The target, an aromatic-ring-hydroxylating dioxygenase from Nitrobacteraceae (possibly a single domain of it): MSEDDYLKIATRVLFTEARLLDQKKFRDWVKLYADDAIFWVPAWKDEYETTSNPNRELSMIYHENSYGLSDRIDRIQSRKSITAMPLPRTVHSYTNIMVDAASTDSIEGNACFTVHTYDPRACKSHTNFGRLEFRLRRLGEAWLIGFKKISLTNDQMATALDFYSV

The starting design, a 71-residue minibinder: GPISIENLYDADATDADIQALVDFFAKNASLEEIERYVAYIERQFAQLGEPYQRNLREFKQALIDAGLLAR

Co-folded model of the target and the binder:
């Protein structure tokens, strides 16, 4: 496979997860992740550095396997009063998608991301944006996300942060 | 294991969710680091209302009760 073929695969995976998140098809979205996938949003230490060791340092979000994401989905979908906690409307965009290394069974890459969010009750918009590092793993004919690190450039939240808004 | 401030972003956060973050700080962070993390979390929560402000207040109180944060 050429580098362009690996880039097409990575692009398809990222665009698929963006579509599923924006459609709020979270059960389908989490199936894109390997069972042992890491989903990580570091925190900021100060003006200059994010945290880098999730075992010793704070993260905004950290899941060490896909069951952590499934648990979040369960909590969101089981809430009795959706009007107390409405999910924002979102558009996820990925740009500058690059493959750093690839083999027949793995792809490592990076991208930029932007998530426009809109809270229809408050009539307020907010944008989360930054850089994304990813590793994809081949399982049979499928390519699954085994690692996703989301480095937010903005460190001021207008809403609660969760998997659907990054 | 790893833990995150996501425990405080949940409208239905439990005492156990809050205590897990306190326990993580107690195990892994110096008092200086805890002060920096608390300031960071306060800034992230600055535009959030209830129940997130309640979660933050309960978290800070639990740190104080554990001797990890000054009053």
């Amino acid at each position: 496979m050429s580098e362009d073929d690996y880039l097409k695969i990575a692009t398809r995976v990222l665009f698929t997860e963006a579509r599923l998140l924006d459609q709020k098809k979270f059960r389908d979205w989490v199936k894109l992740y390997a069972d042992d996938a890491i989903f990580w949003v570091p925190a900021w230490k100060d003006e200059y550095e994010t945290t880098s060791n999730p075992n010793r340092e704070l993260s905004m979000i950290y899941h060490e396997n896909s069951y952590g994401l499934s648990d979040r989905i369960d909590r969101i979908q089981s809430r009795k009063s959706i009007t107390a906690m409405p999910l924002p409307r979102t558009v996820h965009s990925y740009t500058n998608i690059m493959v750093d290394a690839a083999s027949t069974d793995s792809i490592e890459g990076n991208a930029c991301f932007t998530v426009h969010t809109y809270d229809p009750r408050a009539c307020k918009s907010h944008t989360n944006f930054g850089r994304l590092e990813f590793r994809l793993r081949r399982l049979g004919e499928a390519w699954l996300i085994g690692f996703k690190k989301i480095s937010l450039t903005n460190d001021q939240m207008a809403t609660a942060l969760d998997f659907y808004s990054v | 294991g790893p833990i995150s401030i996501e425990n405080l972003y949940d409208a239905d956060a439990t005492d156990a969710d809050i205590q897990a973050l306190v326990d993580f700080f107690a195990k892994n962070a110096s008092l200086e680091e805890i002060e920096r993390y608390v300031a960071y979390i306060e800034r992230q929560f600055a535009q959030l209302g209830e129940p997130y402000q309640r979660n933050l207040r309960e978290f800070k109180q639990a740190l104080i009760d554990a001797g990890l944060l000054a009053r």

The site comprised the target's strand from Met60 to His63, the helical residues Arg72 and Arg75, and surrounding loops, including those bearing Leu58 and Met157. The binder laid its N-terminal loop along the strand and approached the neighboring loops with its helices. Nothing here was measured: structures were predicted, and each change's effect was inferred from the modelled interface. Every trial altered the best binder so far, called the parent.

Trial 1 combined Ile5Val and Phe25Lys, and the modelled interaction got weaker. In the binder's N-terminal loop, Ile5 had rested against the target's Leu58 and Met60 and made a backbone hydrogen bond with its Ser59; the shorter valine only grazed Leu58. Lys25, in the first helix, still met that leucine but brought a charge to a nonpolar contact. Either change could have been responsible, and neither was kept.

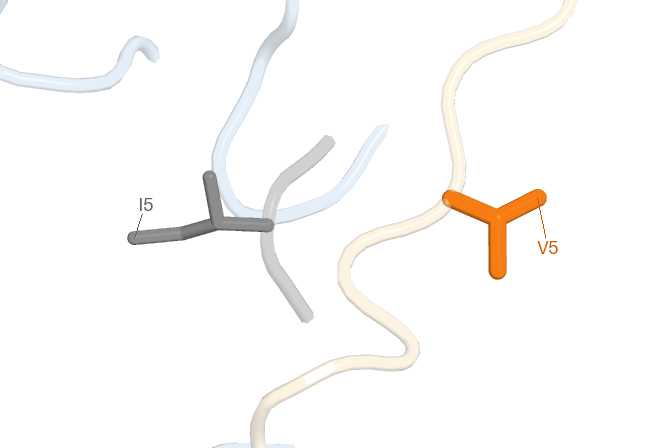
Ile5Val, with the old binder overlaid on the new pose and no target residue near enough to draw; close-ups show old side chains in gray, new ones in orange and target residues in blue. Only one of the repeated predictions is pictured each time, with dashes for its possible hydrogen bonds; a bond that most other predictions lack is treated as absent in the text.

Trial 2 introduced Tyr9Phe and Gln47Arg, and predicted affinity rose. Phe9 kept the tyrosine's contacts with the target's Met60, Ala160 and Leu161 and added Met157, a nonpolar setting that plausibly suited a ring without a hydroxyl. Arg47, just beyond the second helix, settled against the target's Gln156, whereas the glutamine had only brushed Met157 and Ala158. The credit could not be divided, and both changes entered the parent.

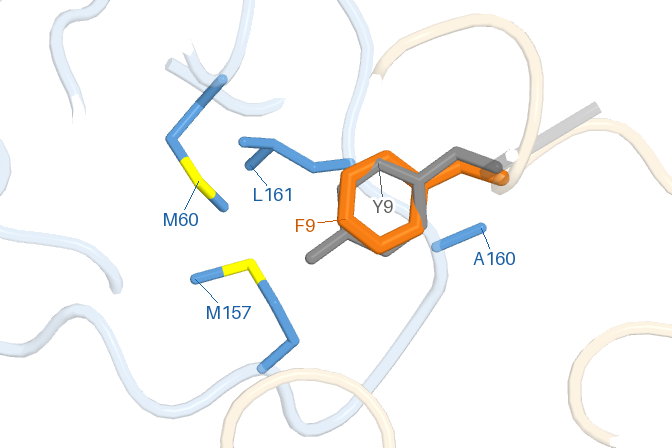
Tyr9Phe with the target's Met60, Met157, Ala160 and Leu161.

In trial 3, Tyr52Phe improved predicted binding. The local contacts did not explain this: in the third helix, the tyrosine had touched the target's Ala160, while the phenylalanine had no consistent partner. Elsewhere, the binder's Ile3 gained a backbone hydrogen bond with the target's Ser59, and the binder's Phe9 slipped away from the target's Met60 and Met157. Phe52 was carried forward.

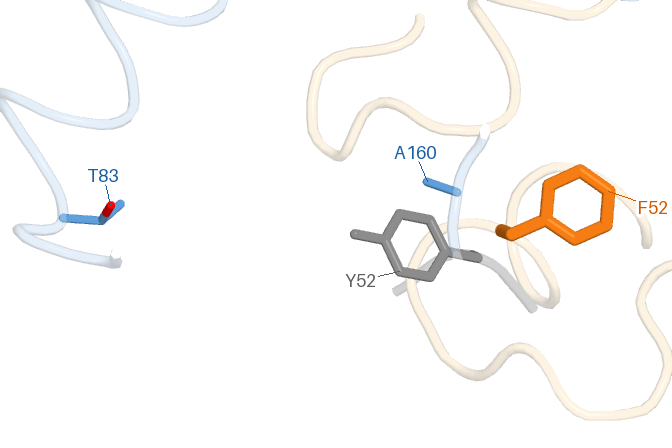
Tyr52Phe with the target's Thr83 and Ala160.

Trial 4 paired Ser4Met with Glu6Gln, and predicted affinity fell sharply. The binder's Glu6 had formed a salt bridge with the target's Arg72 and a hydrogen bond with its His63. Glutamine lost both, although it replaced a close approach of like charges at the target's Asp162 with a hydrogen bond. The bulkier Met4 left the target's Ser59 and spread over Ile61, Tyr62 and His63. The missing charge was a plausible cause, though not an isolated one, and the parent stayed.

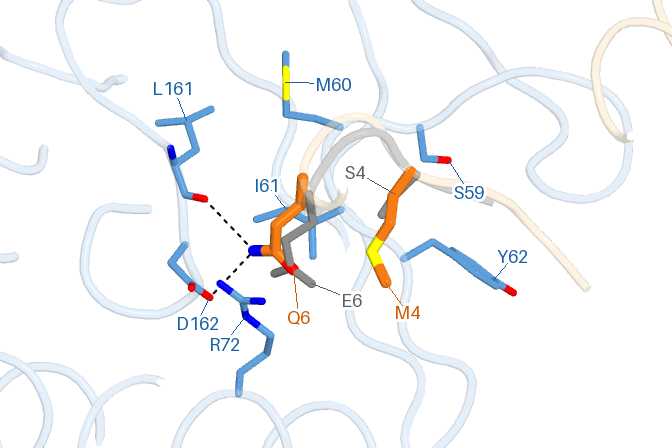
Glu6Gln and Ser4Met with the target's Ser59 to Tyr62, Arg72, Leu161 and Asp162.

Trial 5 made Ala11Pro and Lys27Glu, leaving predicted binding essentially unchanged. Unlike the alanine, the loop proline reached the target's Arg79 and Met85, but the binder's neighboring Asp12 lost its salt bridge with the target's Arg75, so gains and losses may have cancelled. Position 27, in the first helix, stayed clear of the target with either charge. The pair was not adopted.

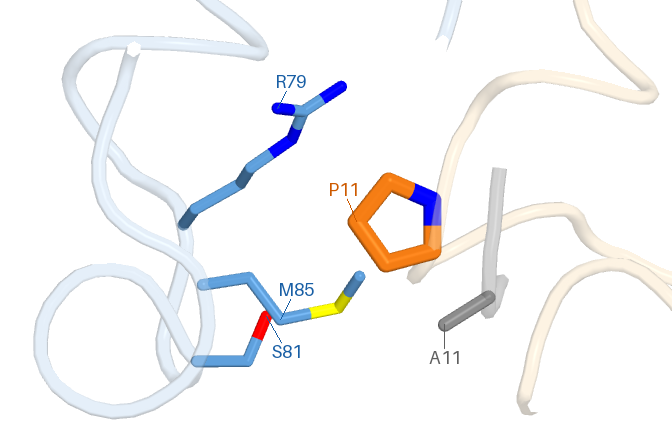
Ala11Pro with the target's Arg79, Ser81 and Met85.

In trial 6, Ala39Arg made no appreciable difference in silico. Neither side chain at this position in the second helix engaged the target, so the added charge had no evident partner there. The parent kept its alanine.

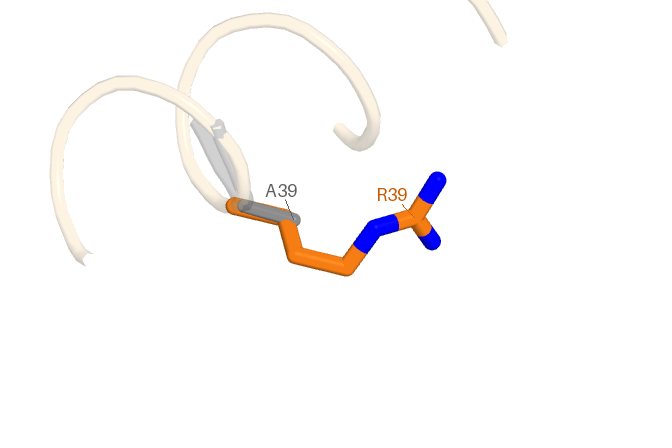
Ala39Arg, with no target residue near enough to draw.

Trial 7 combined Ala11Pro with the reversion Phe52Tyr, and predicted affinity stayed about level. Pro11 again lay against the target's Arg79 and Met85, while Tyr52 reached its Met85 and Ala160. The binder's Ile3 and Asp12, however, lost their bonds to the target. The proline might have offset a cost of restoring tyrosine, but that was only an inference, and the parent remained.

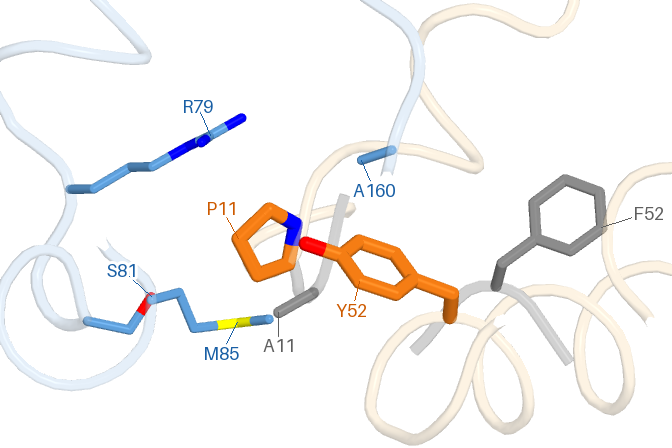
Ala11Pro and Phe52Tyr with the target's Arg79, Ser81, Met85 and Ala160.

With Ala16Ser, in trial 8, the modelled interaction was much as before. This position in the first helix made no lasting contact with the target as either alanine or serine, which fitted the lack of response. The change was dropped.

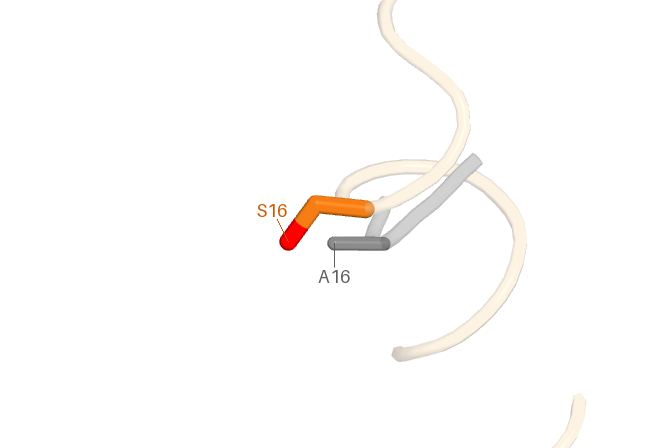
Ala16Ser, with no target residue within drawing range.

Trial 9 brought together Ala13Gly and Arg36Met, which underperformed badly in silico. In the second helix, Arg36 had formed a salt bridge with the target's Asp46; methionine could not, and merely skimmed the target's Lys45. Gly13 gave up a faint contact with the target's Arg75 and may also have loosened the binder's loop. Either loss could have mattered, and both changes were discarded.

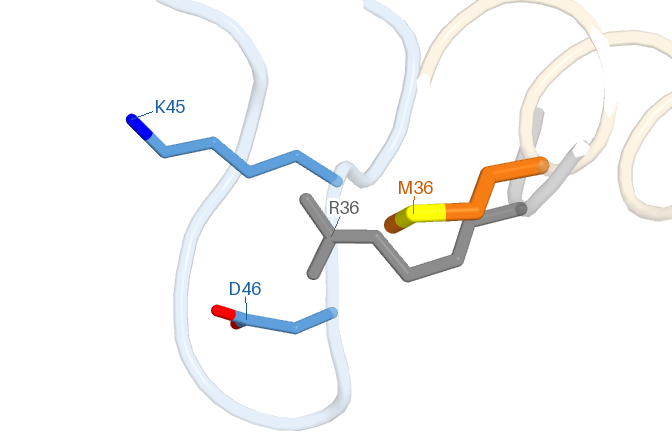
Arg36Met with the target's Lys45 and Asp46.

Trial 10 tested Ile5Asn and Phe25Leu, and predicted binding was greatly reduced. Asn5 preserved the backbone hydrogen bond with the target's Ser59 but lost the side-chain contacts with its Leu58 and Met60, as might be expected of a polar amide. Leu25 still touched the target's Leu58. This pointed toward position 5, although trial 1 had also changed both positions together. The parent was retained.

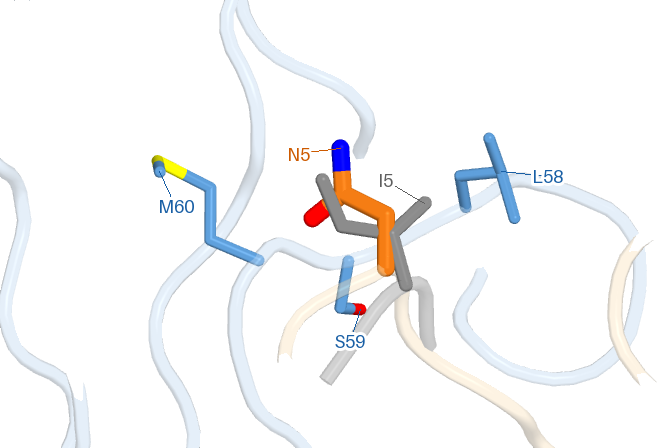
Ile5Asn with the target's Leu58, Ser59 and Met60.

Trial 11 made the single change Arg43Pro, and the modelled interaction got much weaker. The parent's Arg43 had formed a salt bridge with the target's Glu47, whereas proline did not engage the target. Proline also lacks the backbone NH that a helix uses for hydrogen bonding, so it may have distorted the second helix; the binder's nearby Tyr40 and Gln44 lost contacts too. The arginine stayed.

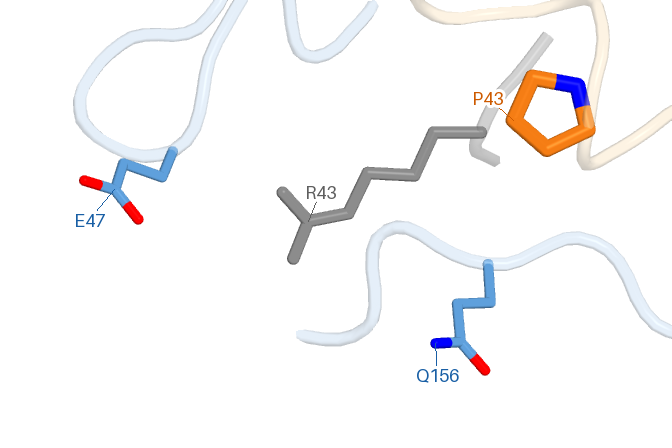
Arg43Pro with the target's Glu47 and Gln156.

In trial 12, Asp10Glu and Phe45Trp were expected to hurt considerably. The binder's Asp10 had formed salt bridges with the target's Arg72, Arg75 and Arg79. The longer glutamate lost Arg75 and came close to the target's like-charged Asp162. Trp45, in the second helix, kept the phenylalanine's contacts with the target's Met60 and Met157 and added a hydrogen bond to its Asp155 backbone. A misplaced carboxylate was the more visible problem, but the larger ring could not be cleared of blame. Neither change was kept.

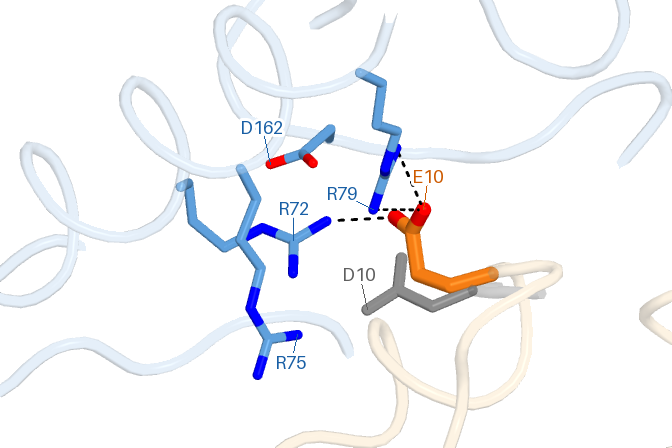
Asp10Glu with the target's Arg72, Arg75, Arg79 and Asp162.

Trial 13 tried Arg43Gly, and predicted affinity fell. Glycine lost the salt bridge with the target's Glu47 and made only glancing contact with its Gln156. The decline was milder than with proline, consistent with both removing the charge and proline disturbing the helix more. Because glycine also favors helices poorly, the roles of charge and helix stability remained entangled. The parent stood.

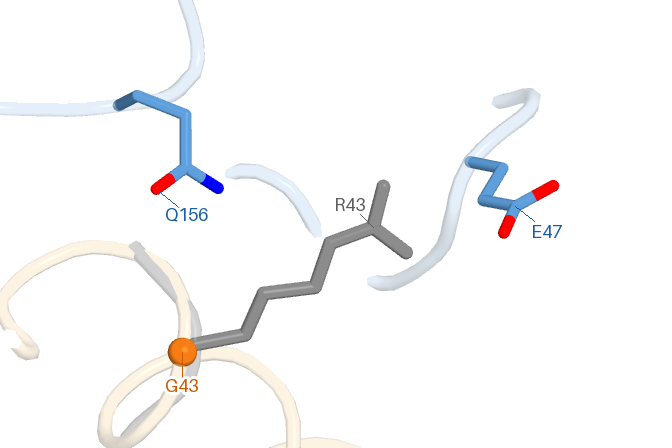
Arg43Gly with the target's Glu47 and Gln156.

Trial 14 joined Ala11Pro to Ala29Met, and the pair outperformed the parent in silico. Met29, in the loop after the first helix, was long enough to lie against the target's Glu57, which alanine had not reached. Pro11 again met the target's Arg79 and Met85, and the binder's Ser4 gained a hydrogen bond to the target's Tyr62 backbone. Proline had brought no net gain in its earlier pairings, which hinted at a role for methionine, but Met29 was never tested alone. Both were carried forward.

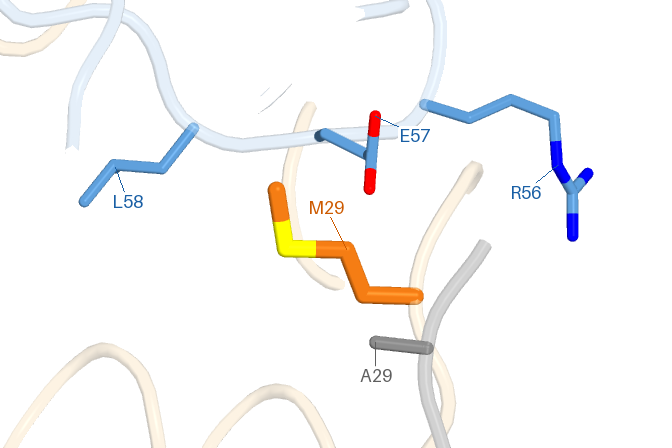
Ala29Met with the target's Arg56, Glu57 and Leu58.

Trial 15 combined Pro2Leu and Ile5Gly, and the modelled interaction weakened greatly. The binder's Pro2 had nestled against the target's Pro54, Asn55 and Tyr62, while leucine touched His63 instead. Gly5 formed backbone hydrogen bonds with the target's Ser59 and Met60 but had no side chain to cover the methionine. Both changes probably also made the loop more flexible, and neither was adopted.

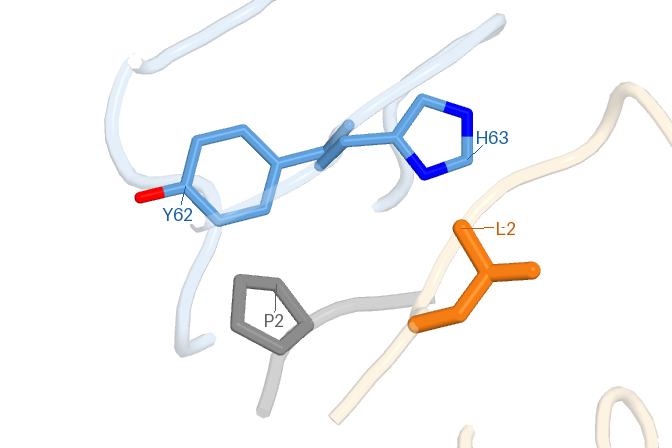
Pro2Leu, with the old binder overlaid on the new pose, beside the target's Tyr62 and His63.

In trial 16, Phe9Lys caused a large drop in predicted affinity. The ring had sat among the target's Met60, Met157, Ala160 and Leu161. Lysine made a salt bridge with the target's Asp162 and a hydrogen bond to its Leu161 backbone, but it abandoned the nonpolar contacts and approached the target's positively charged Arg72. The new polar bonds apparently could not replace the buried ring, so Phe9 remained.

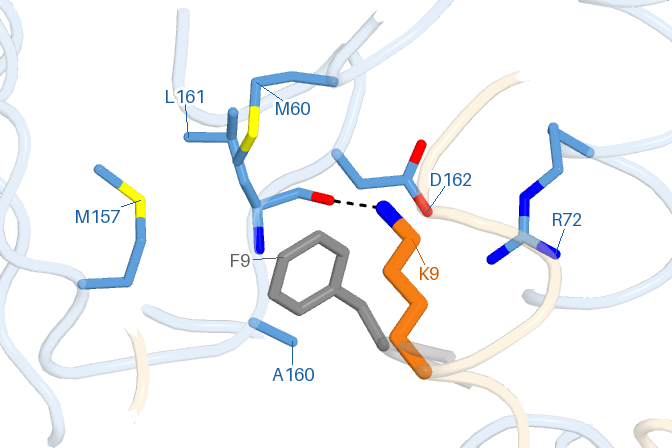
Phe9Lys with the target's Met60, Arg72, Met157, Ala160, Leu161 and Asp162.

Trial 17 introduced Tyr40Arg, which reduced predicted binding. From the second helix, Tyr40 had lain against the target's Ala43, Trp44 and Leu58 and hydrogen-bonded to its Trp44 backbone and Asp155. Arginine stayed near Trp44 and formed a salt bridge with Asp155, but lost Ala43, Leu58 and the bond to the backbone. This mixed surface seemed better served by a ring with a polar tip, and tyrosine was kept.

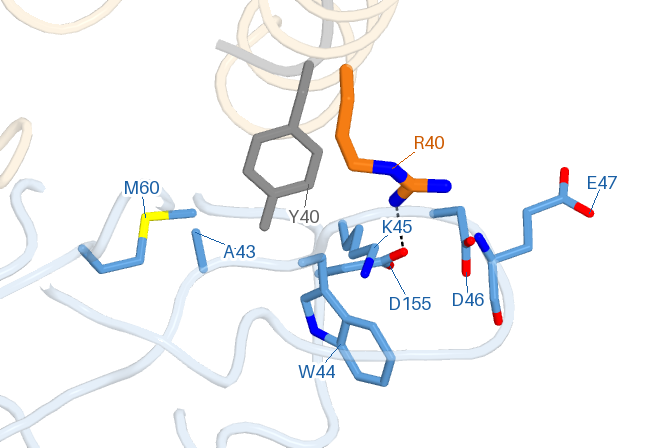
Tyr40Arg with the target's Ala43 to Glu47, Met60 and Asp155.

The best design came from trial 14 and carried Tyr9Phe, Ala11Pro, Ala29Met, Gln47Arg and Tyr52Phe. It far outperformed the starting design in silico, and its interface was predicted with confidence.

Its sequence: GPISIENLFDPDATDADIQALVDFFAKNMSLEEIERYVAYIERQFARLGEPFQRNLREFKQALIDAGLLAR

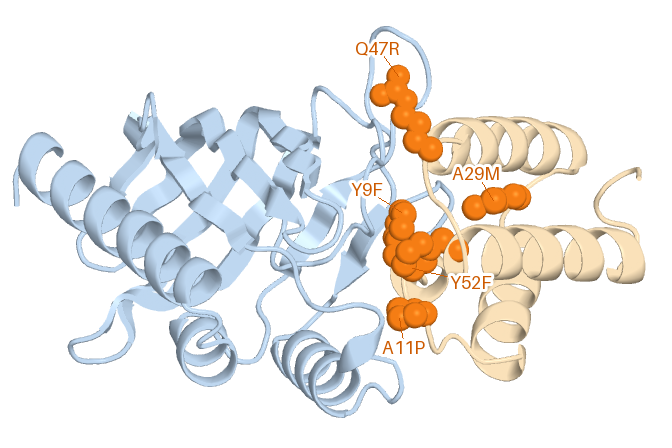
The final complex, with the target in pale blue, the binder in pale orange and side chains that differ from the start as orange spheres.

For this target, the predictions favored a binder loop that followed the Ser59 to His63 stretch through backbone hydrogen bonds, with an aromatic ring at binder position 9 among the target's Met60, Met157, Ala160 and Leu161. They also favored tyrosine at binder position 40, against the target's Trp44 and Asp155, and arginine over proline or glycine at position 43, although that arginine had no lasting target contact in the final model. Phenylalanine at position 52 was preferred to tyrosine when tested alone, for reasons the contacts left unclear.

Evidence from paired changes was less certain. It supported keeping the binder's Pro2, Ser4, Ile5, Phe25, Arg36 and Phe45, holding Glu6 and Asp10 against the target's arginine patch, and including Pro11, Met29 and Arg47. Binder positions 16, 27 and 39 appeared tolerant of the changes tried. The predictions argued against shrinking or adding polarity to nonpolar anchors, neutralizing or lengthening the loop's acidic side chains, putting helix breakers in the second helix, and trading a well-seated aromatic ring for a salt bridge.